A binder for this site on a bacterial DUF1801 domain-containing protein had to cover a chemically mixed surface. A helix presented small alanines among glutamate, tryptophan and threonine, while a nearby turn placed a glycine and a charged aspartate between methionines. The problem was to bury the nonpolar parts without stranding the polar ones. All structures and binding effects described here were computed, and none was measured.

The target sequence was: MSPAPQPHIPEVEAWFATTGDREPDLRAVDALIREHAPHLRPAMSGDMIGYGLIDYRPRSAKETRQLPILSLANQKRHMSLYACAVIDGEYVAELYADRLGSVSCGKSCIRFTRADRLDQAGLAEMLATIDERYARGDTLYG

The starting binder, a nanobody (VHH), was: QVQLQESGGGLVQAGGSLRLSCAASGSISSSFYVGWYRQAPGKQREFVAISKGSTRPYAGSVKGRFTISRDNAKNTVYLQMNSLEPEDTAVYYCNVSRGFLSYWGQGTQVTVSA

Computed backbone of the complex, before any changes:
Amino acid sequence: MSPAPQPHIPEVEAWFATTGDREPDLRAVDALIREHAPHLRPAMSGDMIGYGLIDYRPRSAKETRQLPILSLANQKRHMSLYACAVIDGEYVAELYADRLGSVSCGKSCIRFTRADRLDQAGLAEMLATIDERYARGDTLYG
Amino acid sequence: QVQLQESGGGLVQAGGSLRLSCAASGSISSSFYVGWYRQAPGKQREFVAISKGSTRPYAGSVKGRFTISRDNAKNTVYLQMNSLEPEDTAVYYCNVSRGFLSYWGQGTQVTVSA
């Protein structure tokens, strides 16, 4: 067995405690994100783990919000990896849709019922692409 | 849109207790992720307790002393704080989240004197 990844901050660890039977799957995807997108630092964003939180101020809002480039969610009927990164006018998740495994893929949302339904190689490439663009300072929101 | 209003803060001597309330303007179901956070002067906001379904994790520094609970019929979240210490002095914030939606209250001051 590979060594466990470094512990998350207490808030994120508390979040994992709320995920029940899905905890192993969610931790497996989190580990891939941390391995292949290490510049996207994790923190809680609402009821999801956000990776790569950036400051964002919607045009009509008076306050800055933090929005993640990636979000890992535990939802009623499935788990989701949201990837809001846009490259050359296309969501990166759409560019990789054929290579993500036996999963449901929308524009910016990868829905899965088990981590072993994801294609790890395809997901790793998508994550690394996002991480590289983020690390060099590219604008990733569309 | 959900608006949140905290209450129940105040001045208390070390060893005392307070019960914080967070009233929501809209319906809060068991599917909502709710939590209490706190921020002392000059520090970053920190996690205190969260509740989702039947699971209620706590920060290590408050475990065994604080209890989060909720009354969904009243759209209210509570934080019972026992055995208070001066280090618990902070503004306490309520948070309610579901998906991308996250709502914060304005905070209530808790001051624990030695």

Residues were numbered sequentially along each chain, without an antibody numbering scheme. In the starting model, the binder's framework residues Y37 and F47 and its CDR2 residues K52, T55 and P57 lay along the target helix, at E11, A14 and T18. The binder's CDR3 met the target's G46, D47, M48 and Y82, and Y33 of CDR1 spanned both regions. Each variant was built from and compared with the best design so far, called the working design.

## Variant 1: Y33W

Given Y33W, the variant was expected to fall far short of the working design in binding. The binder's tyrosine had rested against the target's W15 and D47, whereas the tryptophan variant could not be placed reliably. The larger indole may have been too bulky for the space between helix and turn.

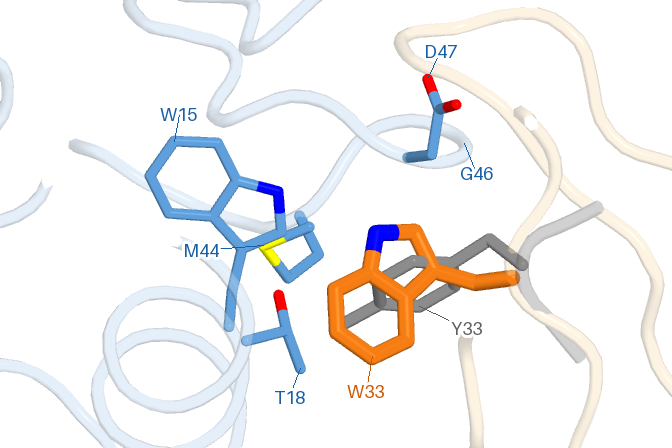
Y33W laid onto the earlier pose near target W15, M44 and D47, with the old side chain gray, the new one orange and target residues blue. Only one of the repeated predictions is pictured each time, with dashes for its possible hydrogen bonds; a bond that most other predictions lack is treated as absent in the text.

## Variant 2: Y33N

For Y33N, the predicted verdict was a severely impaired binder, again without a dependable binding mode. A short polar amide probably could not replace the nonpolar surface that tyrosine had offered the target's W15 and D47. Y33 stayed.

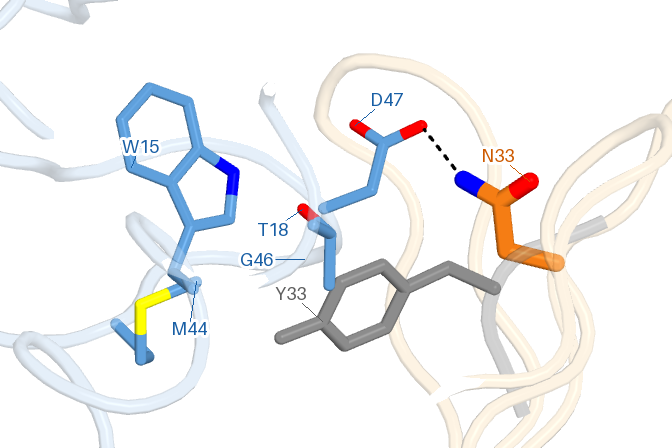
Y33N with target W15, M44 and D47.

## Variant 3: S97Y and G99R

Binding was next modelled for S97Y with G99R, and the result was a large loss. In CDR3, S97 had sat against the target's G46, and the backbone of G99 had hydrogen-bonded to the target's D47. No credible complex emerged, even though arginine could in principle pair with that aspartate. Crowding at the turn was plausible, but neither mutation could be blamed individually.

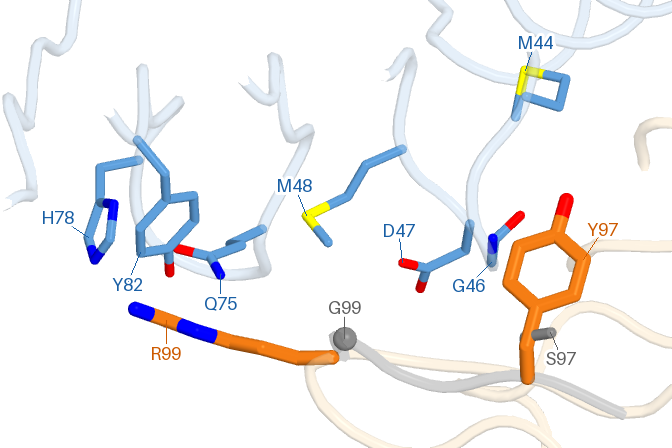
S97Y and G99R laid onto the earlier pose near target G46, D47 and M48.

## Variant 4: R98H

Predicted affinity following R98H turned out higher. Both arginine and histidine at this CDR3 position only grazed the target's D47. The differences lay elsewhere, as the binder's Y33 gained contact with target M44 and its S97 with target D47. The benefit therefore seemed indirect, perhaps because the loop settled more closely onto the turn. R98H entered the working design.

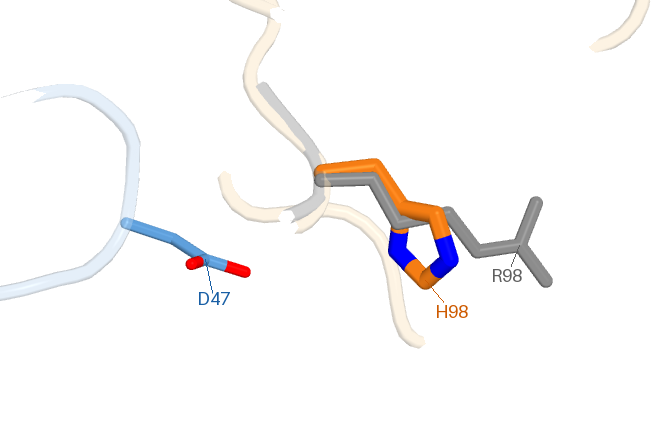
R98H beside target D47.

## Variant 5: F100H

With F100H, the variant was expected to bind less well than the working design. The binder's phenylalanine had lain against the target's M48 and Y82. Histidine kept only M48, and the binder's Y33 also lost target M44. A smaller, more polar ring was apparently a poorer match for this hydrophobic patch, and F100 was retained.

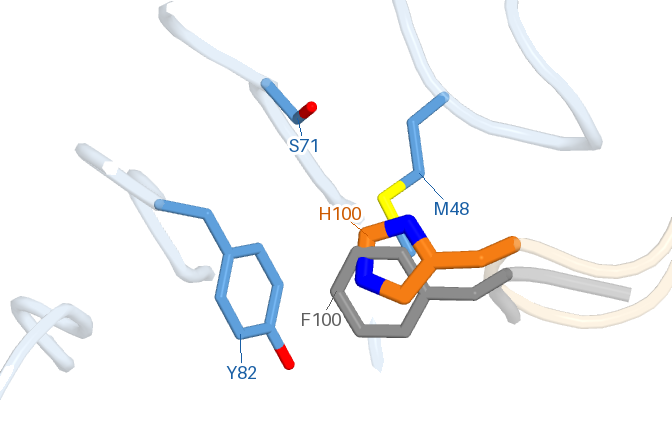
F100H with target M48, S71 and Y82.

## Variant 6: Y33L

The prediction for Y33L was an improved binder. Tyrosine had touched the target's W15, M44 and D47, while leucine kept only D47, and the binder's I50 gained contact with target A14. The contacts at position 33 thus did not explain the gain. Taken with the tryptophan and asparagine variants, it suggested that a medium-sized nonpolar side chain let the surrounding surfaces fit better. Y33L was carried forward.

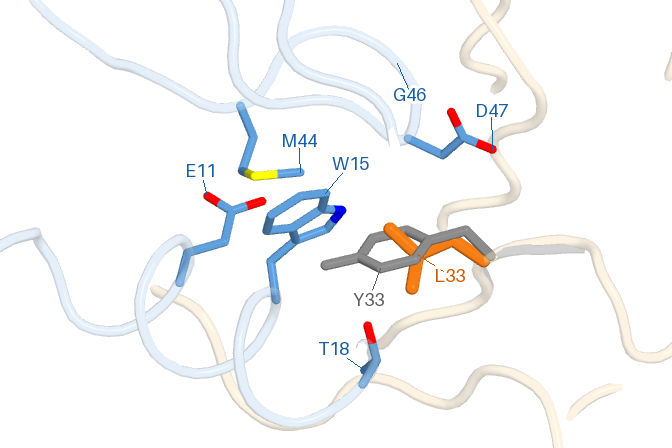
Y33L among target W15, M44 and D47.

## Variant 7: S97N and H98N

For S97N with H98N, the computed result was a heavy loss relative to the working design. The binder's S97 had contacted target G46 and D47, with H98 at the fringe of D47. The double mutant had no trustworthy placement on the target. The paired amides may have altered the shape of CDR3, but this variant could not separate their effects, and it was set aside.

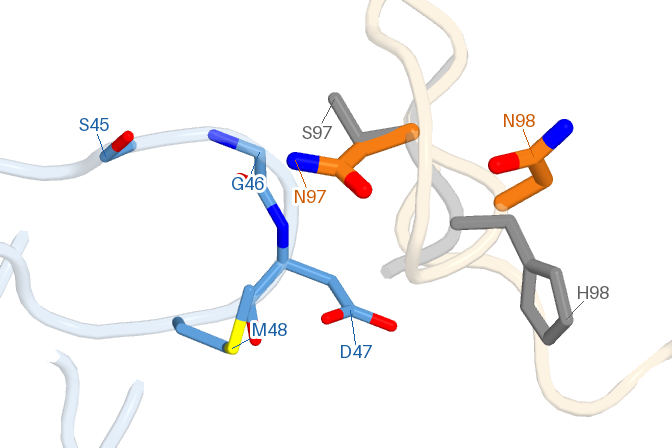
S97N and H98N laid onto the earlier pose along target S45, G46, D47 and M48.

## Variant 8: S31D

Modelled affinity after S31D was essentially unchanged. The CDR1 serine had made no consistent contact, and aspartate reached the target's K76. Although the charges were complementary, no salt bridge was evident, and a peripheral contact open to water would probably contribute little. The working design kept S31.

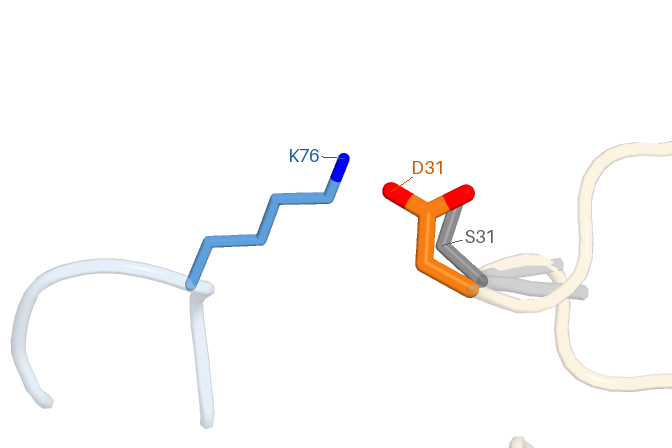
S31D near target K76.

## Variant 9: L33G

Given L33G, binding was expected to be much weaker. Removing the side chain that had leaned on the target's D47 left the model unable to settle on a complex. Glycine could have opened a cavity and loosened CDR1, which suggested that leucine's advantage over tyrosine involved more than being smaller. L33 remained.

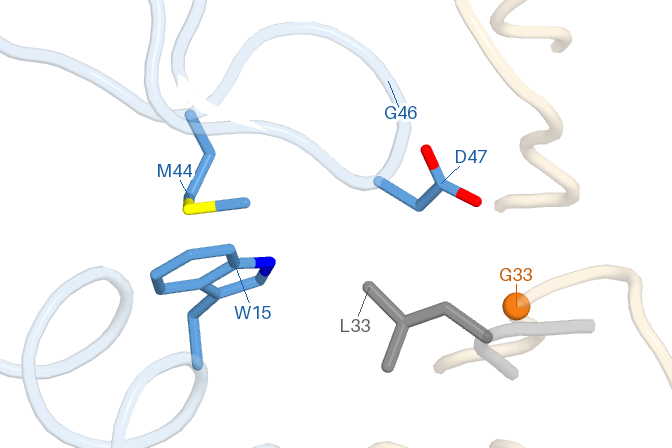
L33G with target W15, M44, G46 and D47.

## Variant 10: I50F and S97N

The predicted verdict on I50F with S97N was a better binder. In CDR2, isoleucine had contacted the target's A14 and T18, whereas phenylalanine covered E11 and A14. A flat ring could suit the shallow surface formed by an alanine and the aliphatic stem of a glutamate. The binder's N97 met target G46 and D47, as serine had done.

The contacts changed only at position 50, but neither mutation was tested alone, so the credit belonged to the pair. The loss in variant 7 might accordingly have come from H98N, or from N97 lacking the support of F50. Both I50F and S97N joined the working design.

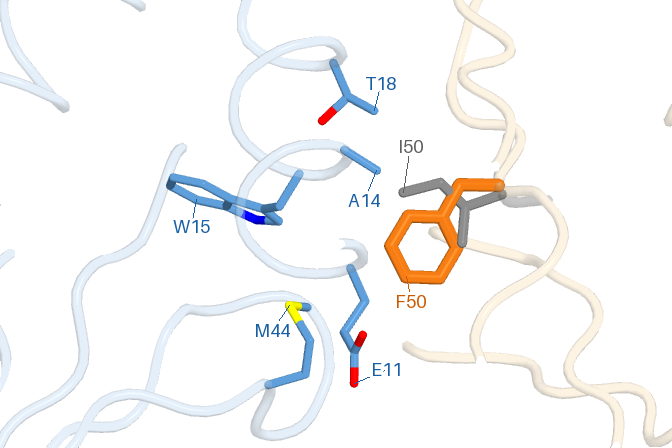
I50F against target E11, A14 and T18.

## Variant 11: F50Y

When binding was computed for F50Y, the result was approximate parity. Tyrosine covered the target's E11 and A14 just as phenylalanine had, and its hydroxyl formed no evident hydrogen bond. The shared ring appeared to be what this position contributed. F50 was kept.

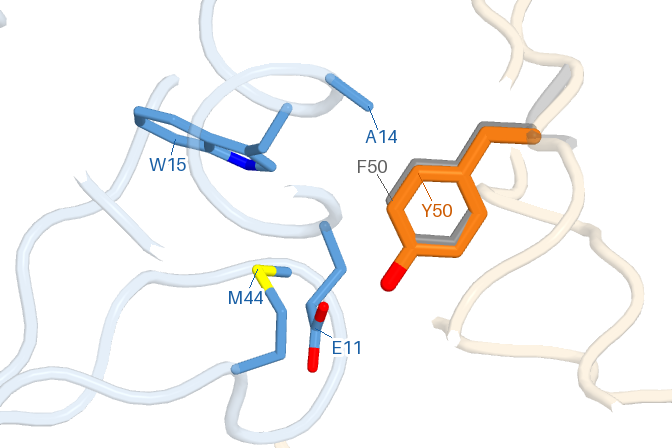
F50Y against target E11 and A14.

## Variant 12: K52P and F100L

Predicted affinity following K52P with F100L was far lower. The binder's lysine had rested on target T18, which proline scarcely reached. Leucine lost phenylalanine's contact with target Y82 and merely skimmed S45, G46 and M48, and the binder shifted on the target. Contacts thus weakened at both helix and hydrophobic patch. The loss agreed with a preference for phenylalanine at position 100, although proline could also have distorted CDR2. Neither mutation was kept.

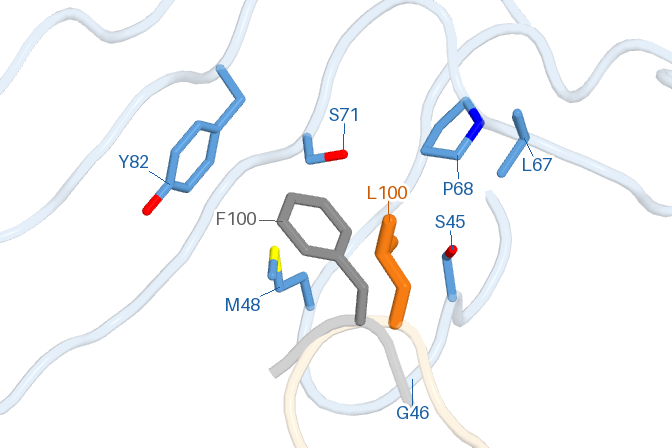
F100L near target S45, G46, M48 and Y82.

## Variant 13: G99Y

With G99Y, the variant was expected to roughly equal the working design. Glycine's backbone had hydrogen-bonded to the target's D47, including to its main chain. Tyrosine preserved the main-chain pairing, lost the other hydrogen bonding and added contact with target M48. Elsewhere, the binder's F50 reached target M44 and its K52 formed a salt bridge with target D47.

These gains may have been offset by the lost bonding or by strain in the loop. Position 99 could evidently accommodate a large side chain, but G99 stayed in the working design.

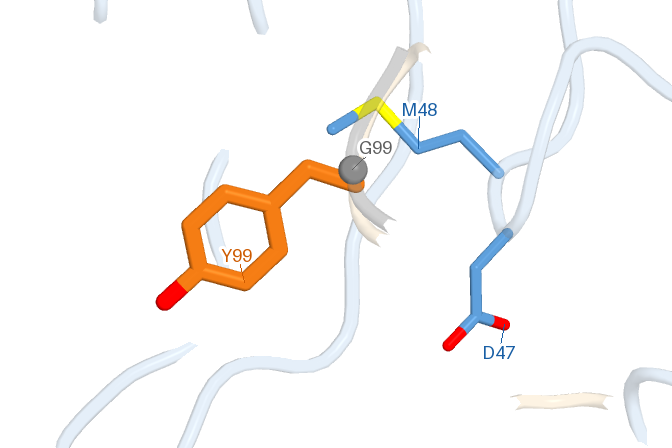
G99Y with target D47 and M48.

## Variant 14: K52S and P57M

For K52S with P57M, the model indicated a badly impaired binder with no reliable docking position. The binder's K52 had contacted target T18, and its P57 had fitted against A14, A17 and T18. Shortening the lysine and exchanging a rigid ring for a flexible chain plausibly undermined the hold on the helix, though their separate shares were unknown. Both mutations were discarded.

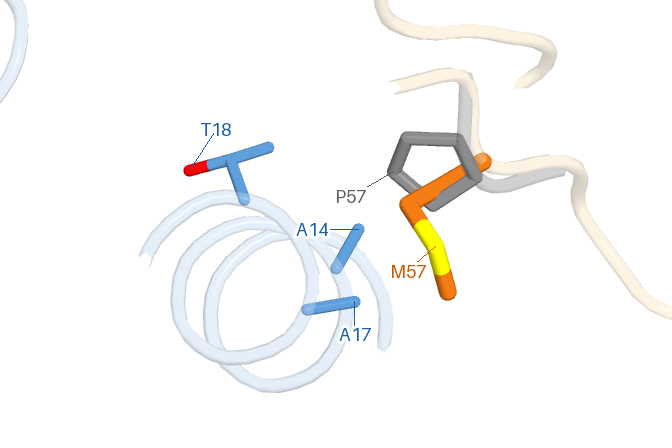
P57M laid onto the earlier pose beside target A14, A17 and T18.

## Variant 15: G99N and S102N

Binding computed for G99N with S102N showed a large loss. The binder's G99 had been hydrogen-bonded to target D47, and S102 had only brushed target G46. The variant adopted a different binding mode, in which the backbone of N99 bonded to target Q120 and N102 to target D25. These bonds apparently did not compensate for leaving the original arrangement. Since tyrosine had been tolerated at position 99, loss of glycine alone was an unlikely explanation. The working design was unchanged.

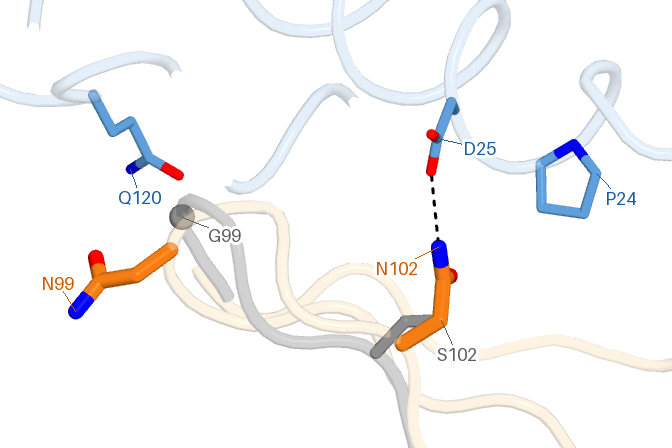
G99N and S102N near target P24, D25 and Q120, with the old binder laid onto the new pose.

## The resulting design and the preferences of the site

The best design came from variant 10 and carried Y33L, I50F, S97N and R98H. It was predicted to bind far better than the starting nanobody, with a confidently modelled interface.

Its sequence was: QVQLQESGGGLVQAGGSLRLSCAASGSISSSFLVGWYRQAPGKQREFVAFSKGSTRPYAGSVKGRFTISRDNAKNTVYLQMNSLEPEDTAVYYCNVNHGFLSYWGQGTQVTVSA

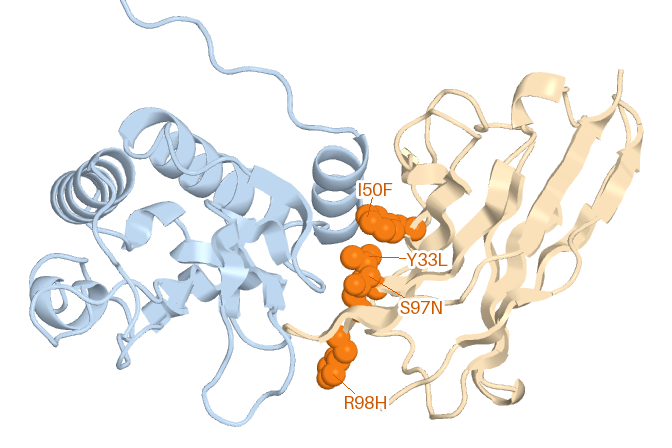
The final complex, with the target pale blue, the binder pale orange and side chains that differed from the start shown as orange spheres.

Along the target helix, from P10 to T18, the predictions favored a largely nonpolar binder face. Y37, F47 and an aromatic ring at position 50, either phenylalanine or tyrosine, covered the region around target E11 and A14. The binder's K52, T55 and P57 gathered at target T18. Y37, F47 and T55 were never varied, and K52 and P57 were changed only in paired mutations, so their individual importance remained uncertain.

At the target's G46 and D47, the predictions favored leucine at binder position 33, a compact polar residue at 97, histidine over arginine at 98, and a backbone at 99 able to pair with D47. The target's M48 and Y82 were best served by phenylalanine at binder position 100.

The predictions argued against a very bulky, small polar or absent side chain at position 33, a more polar ring at 100, and paired substitutions that disturbed the hold of CDR2 on the helix or of CDR3 on the turn. Extra contacts, including those between opposite charges, brought no predicted advantage by themselves. The modelled site favored side chains whose size and polarity let the binder sit on helix, turn and hydrophobic patch at once.